Side-chain substitutions in a minibinder for an AraC effector-binding domain

The target is a bacterial AraC effector-binding domain-containing protein.

Target sequence: MNISIVSLGGLQLVGLKVVGRRSELSHRVPLAWLDLVARLDSIPNAVNPDVLYGVFPESDHLKERVDGVYTYSVCVQVSRLGPVPEGMNARELPPREYALATARGDATAIGAAYMRLAQWEAEQERKTDGGADCLERYERRRQWVTPPYERFDYDILRPLLASTTLQNG

Starting binder sequence: SDEKLDEVLKDFSSLQRIEYKITPESKKLKREFKKDYKKIKKKFKRLINEDPELSESERDFVRAALKVLNRIYKAGLRK

In silico complex, binder last:
């Protein structure tokens, strides 16, 4: 599994925020994806509606597997912020670098991708930014965001701290 | 009751897949869509009102699913 560093420009996102226990998110997040997809036509200025983003705090990777409270947002990118549909929110993510891995295969591929990213971070001088957001990027031609979830093919992007390397000598 | 919530999501997703395929020329598919919507709606209402094994949190999930199901139905009717 290849890990790459990619630069993304800023992202303006509109979507649904899900807050709940980990045990609840397994159902509430899929429902939020279904709701978002049903309402895509009502979101002004959506760009590339065939590409959708799941967004969650990078710091969640530091939590133990305890049934605590978690947050996950299901989003579409917009070219500019406009009226936000009822129950949705808007947010802006800054330009930054991410470490990218693709989860491809059955459900075990997801854990394997996250494990490889953690191993890659330990091997590199670059560290993830625990104050930023992790992204799960879904493309419709590869894998859509709605059930059933029997096969996976999507990108995991973990935010990186800015490089501390300077160009002076 | 994770199995019951999984089934709610499967029923929901199956209706959305049909809605996605509806065109002005697809009268048979639109009739199937309406029939399936009514069946799924009734099933969700039974879970909310009659199933003794669901917690109130799980009933709230099915209530939320019913609201989103109605959005799917309206989208299919506009086609």
């Amino acid at each position: 599994m290849n890990i790459s560093i990619v630069s993304l420009g800023g992202l303006q996102l509109v979507g649904l925020k899900v807050v709940g226990r980990r045990s609840e998110l397994s159902h509430r997040v899929p429902l939020a994806w279904l709701d978002l997809v049903a309402r895509l036509d009502s979101i002004p200025n959506a760009v590339n509606p065939d590409v959708l983003y799941g967004v969650f705090p990078e710091s969640d990777h530091l939590k133990e597997r305890v049934d605590g409270v978690y947050t996950y947002s299901v989003c579409v990118q917009v070219s500019r912020l406009g009226p936000v549909p009822e129950g949705m929110n808007a947010r802006e993510l800054p330009p930054r670098e991410y470490a990218l891995a693709t989860a491809r295969g059955d459900a075990t591929a997801i854990g394997a991708a996250y494990m490889r990213l953690a191993q890659w971070e330990a091997e590199q001088e670059r560290k993830t930014d625990g104050g930023a957001d992790c992204l799960e990027r879904y493309e419709r031609r590869r894998q859509w965001v709605t059930p059933p979830y029997e096969r996976f093919d999507y990108d995991i992007l973990r935010p990186l701290l800015a490089s501390t390397t300077l160009q002076n000598g | 009751s994770d199995e019951k919530l999984d089934e709610v999501l499967k029923d929901f997703s199956s209706l959305q897949r049909i809605e996605y395929k509806i065109t002005p020329e697809s009268k048979k598919l639109k009739r199937e869509f309406k029939k399936d919507y009514k069946k799924i709606k009734k099933k969700f209402k039974r879970l909310i009102n009659e199933d003794p094994e669901l917690s109130e949190s799980e009933r709230d999930f099915v209530r939320a699913a019913l609201k989103v199901l109605n959005r799917i139905y309206k989208a299919g009717l506009r086609k």

Every structure and outcome here is a computed prediction, and none comes from measurement.

Step 1. F61, on binder helix 3, rests against target residues H27, R28 and L31. What does the substitution F61Q do?

Result: A large predicted loss, so the starting design remains the parent, the best design so far. Q61 only grazes those residues, which suggests that a flexible, polar side chain cannot replace the broad aromatic ring.

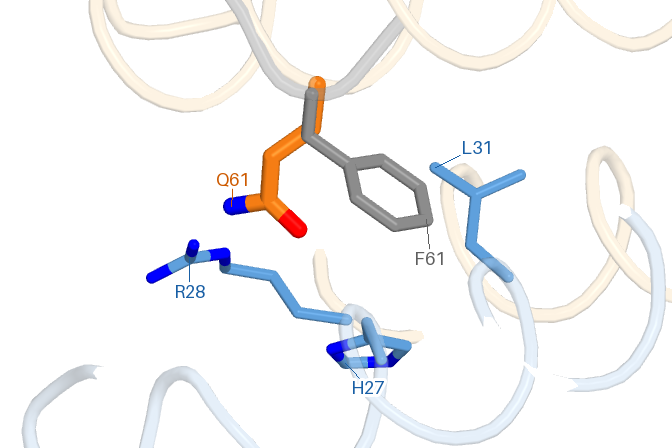
F61Q beside target H27, R28 and L31, with the old side chain gray, the new one orange and target residues blue. Here and below, any dashes link polar atoms that lie close in one sampled model; the text follows the consensus of the predictions, so the two can differ.

Step 2. On binder helix 1, F12 lies against target L31 and L34. How does F12Y fare?

Result: The design takes a predicted loss, and the parent stays. Y12 touches the same leucines, so the contacts do not explain the drop. Its hydroxyl may be poorly suited to such nonpolar neighbors.

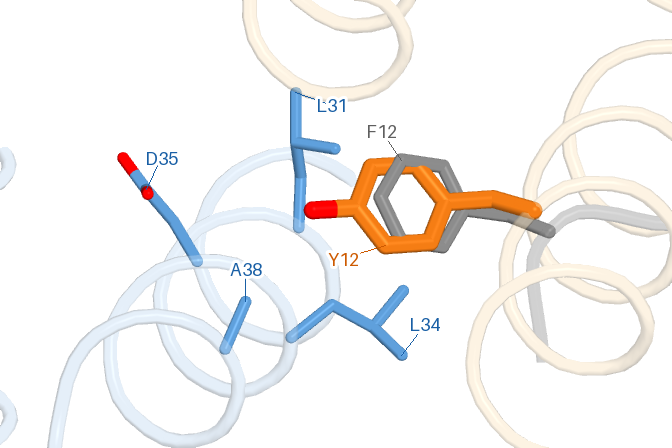
F12Y with target L31, L34, D35 and A38.

Step 3. Binder L9, on helix 1, nestles among target H27, P30 and L31. What follows from L9Y?

Result: The predicted loss is large, and L9 stays. Y9 hydrogen-bonds to the backbone of target H27 and touches H27, P30 and P147, but not L31. Binder V68 gains contact with target L34, while binder D2 and D6 lose target H27 and binder R17 loses its hydrogen bond to target P147. The bigger ring probably fits only by disturbing its surroundings.

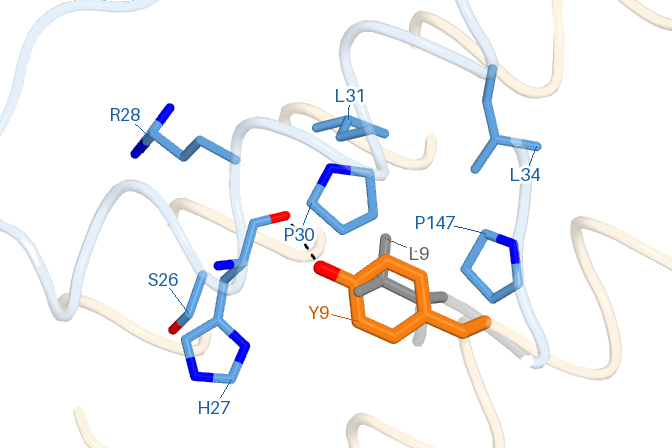
L9Y among target H27, P30, L31 and P147.

Step 4. L9N puts a small amide in place of that same leucine, beside target H27, P30 and L31. What is the effect?

Result: A predicted loss, leaving the parent as it is. N9 hydrogen-bonds to the backbone of target H27 but gives up the leucine's packing, and binder D2 loses its contact with H27. Both variants suggest that this hydrogen bond is a poor trade for a well-fitted nonpolar side chain.

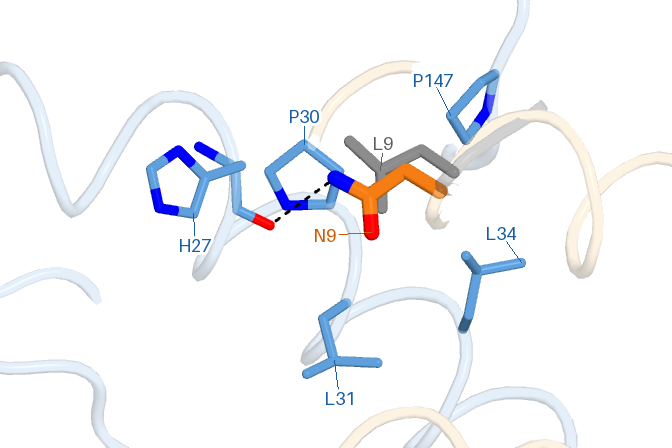
L9N with target H27, P30, L31, L34 and P147.

Step 5. Binder F61 covers target H27, R28 and L31. How does F61N compare with the parent?

Result: It brings a large predicted loss and is set aside. N61 makes only glancing contact with target R28 and L31, and binder A65 and V68 come away from L31 too. As with glutamine, an amide seems to offer too little nonpolar surface.

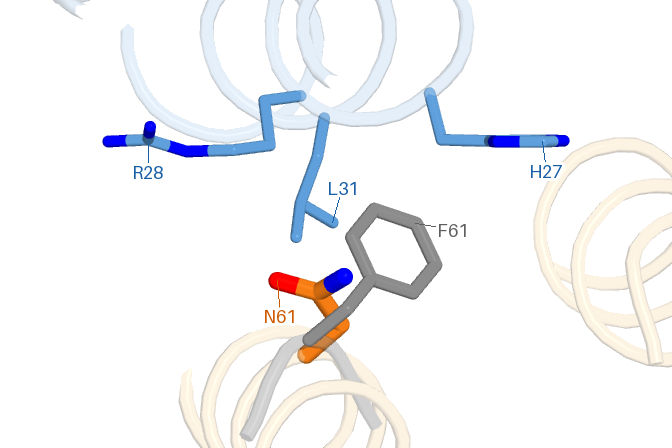
F61N next to target H27, R28 and L31.

Step 6. The methyl group of A65, on binder helix 3, touches target L31. What happens with A65I?

Result: A large predicted loss follows, and alanine stays. The binder cannot be placed reliably on the target, so the new contacts are unknown. One possibility is that the branched side chain has no room.

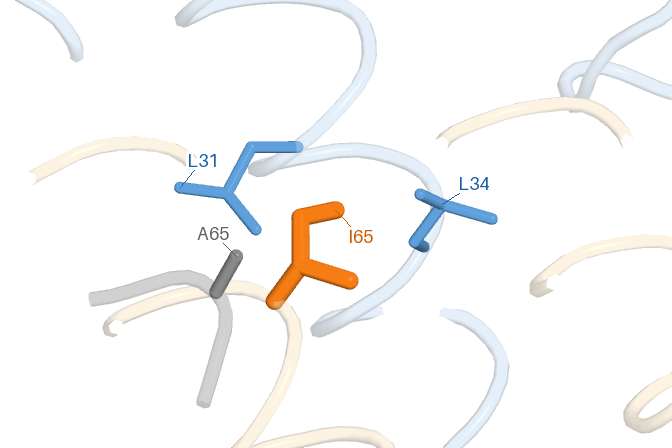
A65I with target L31 and L34.

Step 7. Leucine branches farther from the backbone than isoleucine does. What does A65L do where the binder's alanine meets target L31?

Result: This too is a large predicted loss, and the parent is unchanged. There is no dependable model of the complex to inspect, but both substitutions point to a size limit at this position.

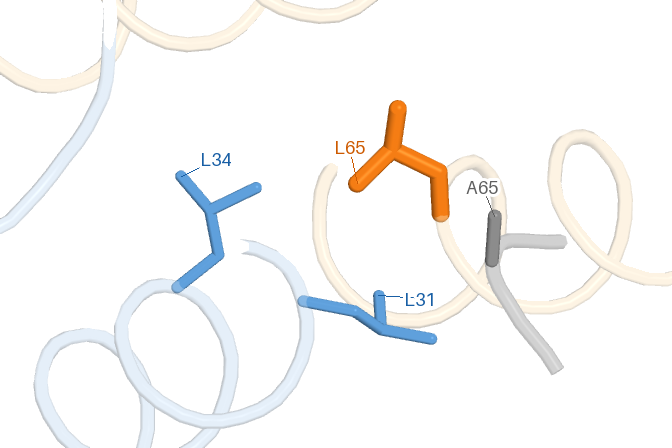
A65L with target L31 and L34.

Step 8. V68, on binder helix 3, sits against target L31 and D35. How does the design respond to V68W?

Result: With a large predicted loss, so valine is retained. The binder's placement is too uncertain for contacts to supply a reason. The bulky indole may keep the helix from settling against the target.

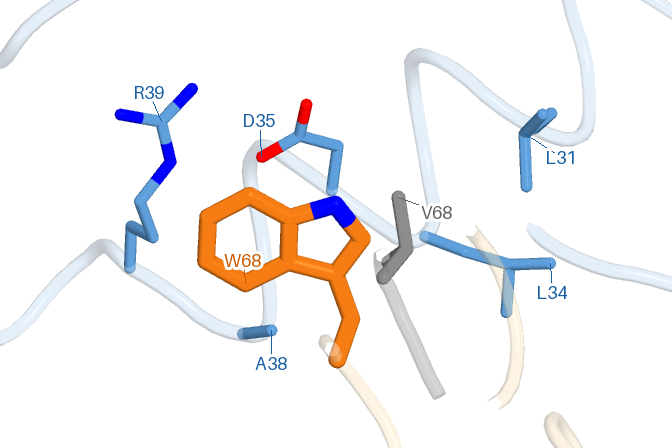
V68W among target L31, L34, D35, A38 and R39.

Step 9. Q16, on binder helix 1, hydrogen-bonds to the backbone of target L34 and touches target V37. What does Q16Y do?

Result: A predicted gain, and this design becomes the parent. Y16 gives up the backbone hydrogen bond, but lies against target L34, V37, W144 and T146 and hydrogen-bonds to target R140. The ring appears to bridge the target's helix and loop while still offering a polar group.

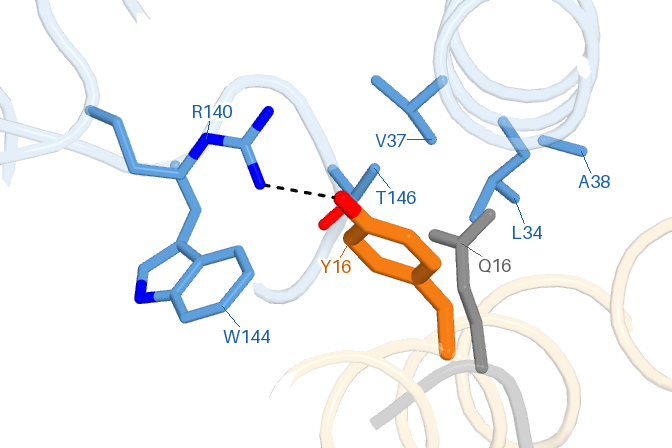
Q16Y with target L34, V37, R140, W144 and T146.

Step 10. Near the start of binder helix 1, D2 touches target H27. What comes of removing its charge with D2N?

Result: The prediction is essentially unchanged, and the parent keeps D2. N2 touches target H27 as well, so the negative charge seems to matter little.

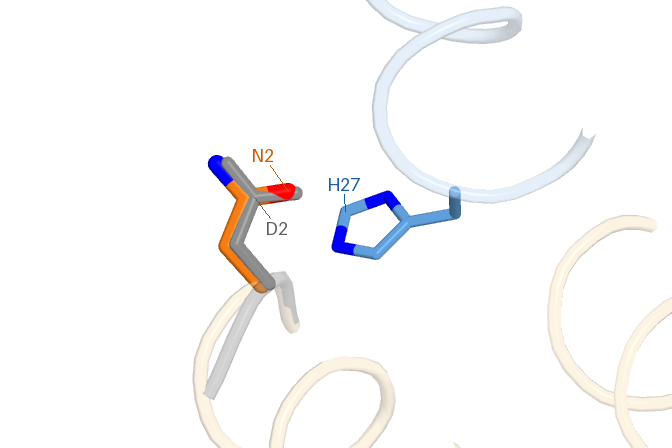
D2N beside target H27.

Step 11. K10, on binder helix 1, has no consistent contact with the target. How does K10L fare?

Result: It yields a predicted gain and joins Y16 in the new parent. L10 rests on target P147 and P148. These loop prolines present nonpolar rings, which probably suit leucine better than a mobile, charged lysine.

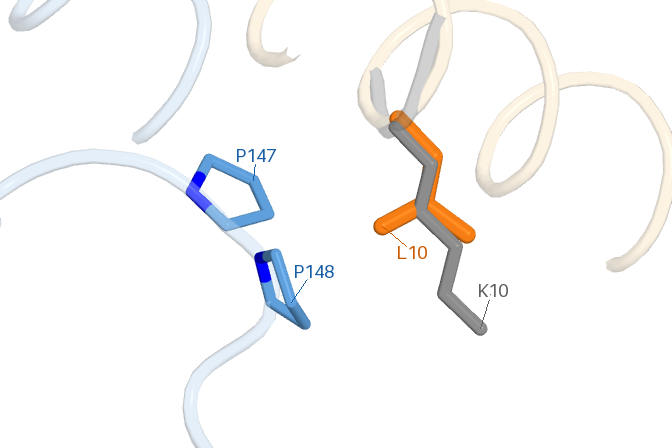
K10L with target P147 and P148.

Step 12. In the parent, R17 on helix 1 leans on target W144 and hydrogen-bonds to the backbone of target T146 and P147. What is the effect of R17M?

Result: There is a predicted loss, so arginine stays. M17 finds no lasting contact with the target. Binder S13 loses its hydrogen bond to target T146 and binder Y16 stops touching T146, although binder A65 picks up contact with target L31. Methionine cannot donate hydrogen bonds to backbone carbonyls, which likely accounts for the loss.

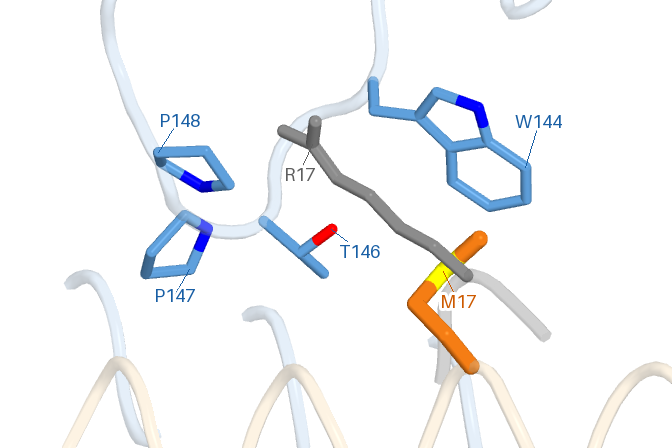
R17M beside target W144, T146, P147 and P148.

Step 13. R71, on binder helix 3, forms a salt bridge with target D35 and lies against the like-charged target R39. What happens with R71L?

Result: The predicted outcome is about even, and the parent keeps R71. L71 still touches target R39, while binder V68 loses contact with target L31. Giving up the salt bridge and relieving the repulsion may roughly cancel.

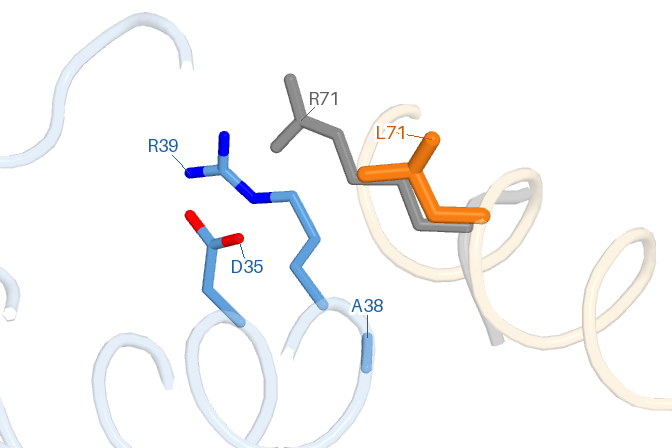
R71L with target D35, A38 and R39.

Step 14. The parent's F12 still contacts target L31 and L34. What does the smaller, aliphatic side chain of F12L do?

Result: A predicted gain, carried forward with L10 and Y16. L12 touches target L34 but not L31, and binder I72 loses contact with target A38, so the contacts do not explain the improvement. Taken with F12Y, it suggests that a compact nonpolar side chain fits more easily here than an aromatic ring.

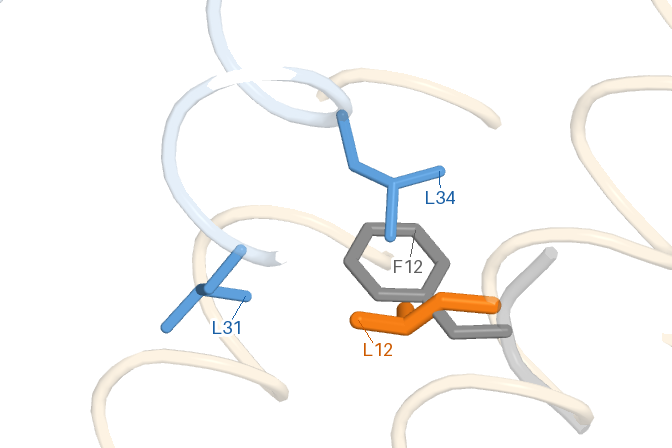
F12L next to target L31 and L34.

Step 15. L5, on binder helix 1, rests against target H27. How does L5S compare with the parent?

Result: The predicted loss is large, and leucine stays. S5 makes no stable contact, and the binder shifts on the target. Binder S13 loses its hydrogen bond to target T146, and binder Y16 and R17 both leave target W144. L5 may therefore help position the whole helix.

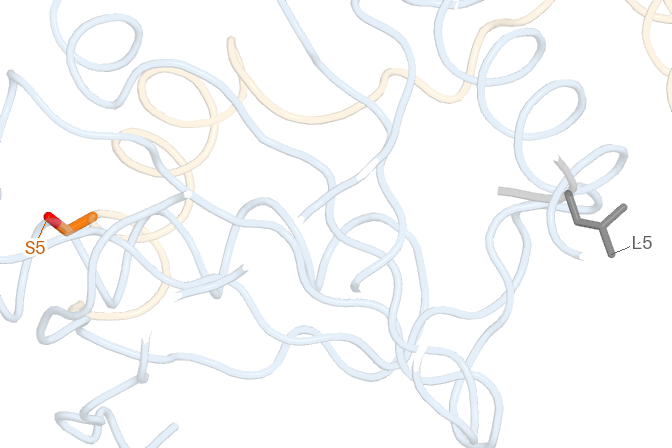
L5S, with the old binder overlaid on the new pose and no target residue near enough to draw.

The best design overall carries K10L, F12L and Q16Y. It shows a large predicted gain over the start, and its interface is modelled with confidence.

Final binder sequence: SDEKLDEVLLDLSSLYRIEYKITPESKKLKREFKKDYKKIKKKFKRLINEDPELSESERDFVRAALKVLNRIYKAGLRK

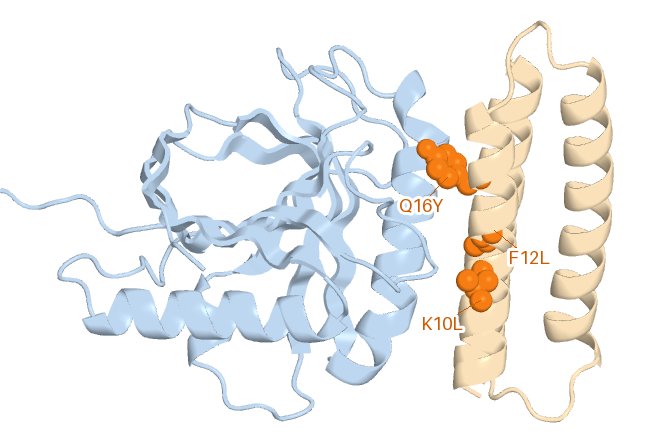
The whole final complex, with the target pale blue, the binder pale orange and side chains that differ from the start as orange spheres.

Against the target's helical surface from H27 to L34, the predictions favor nonpolar side chains of well-matched size: leucine at binder positions 5, 9 and 12, phenylalanine at 61, and the small alanine and valine at 65 and 68. Toward the target's loop they favor a mixture of packing and hydrogen bonding. Leucine at binder position 10 covers target P147 and P148, tyrosine at 16 spans helix and loop, and arginine at 17 donates hydrogen bonds to the loop backbone. Binder D6, S13 and Y20 also contact the target, but no substitution tests them.

The predictions argue against serine at binder position 5, asparagine at 9, either amide at 61, tyrosine at 9 or 12, methionine at 17, and added bulk at 65 or 68. Positions 2 and 71 appear more forgiving, since each accepts a neutral replacement with little predicted change.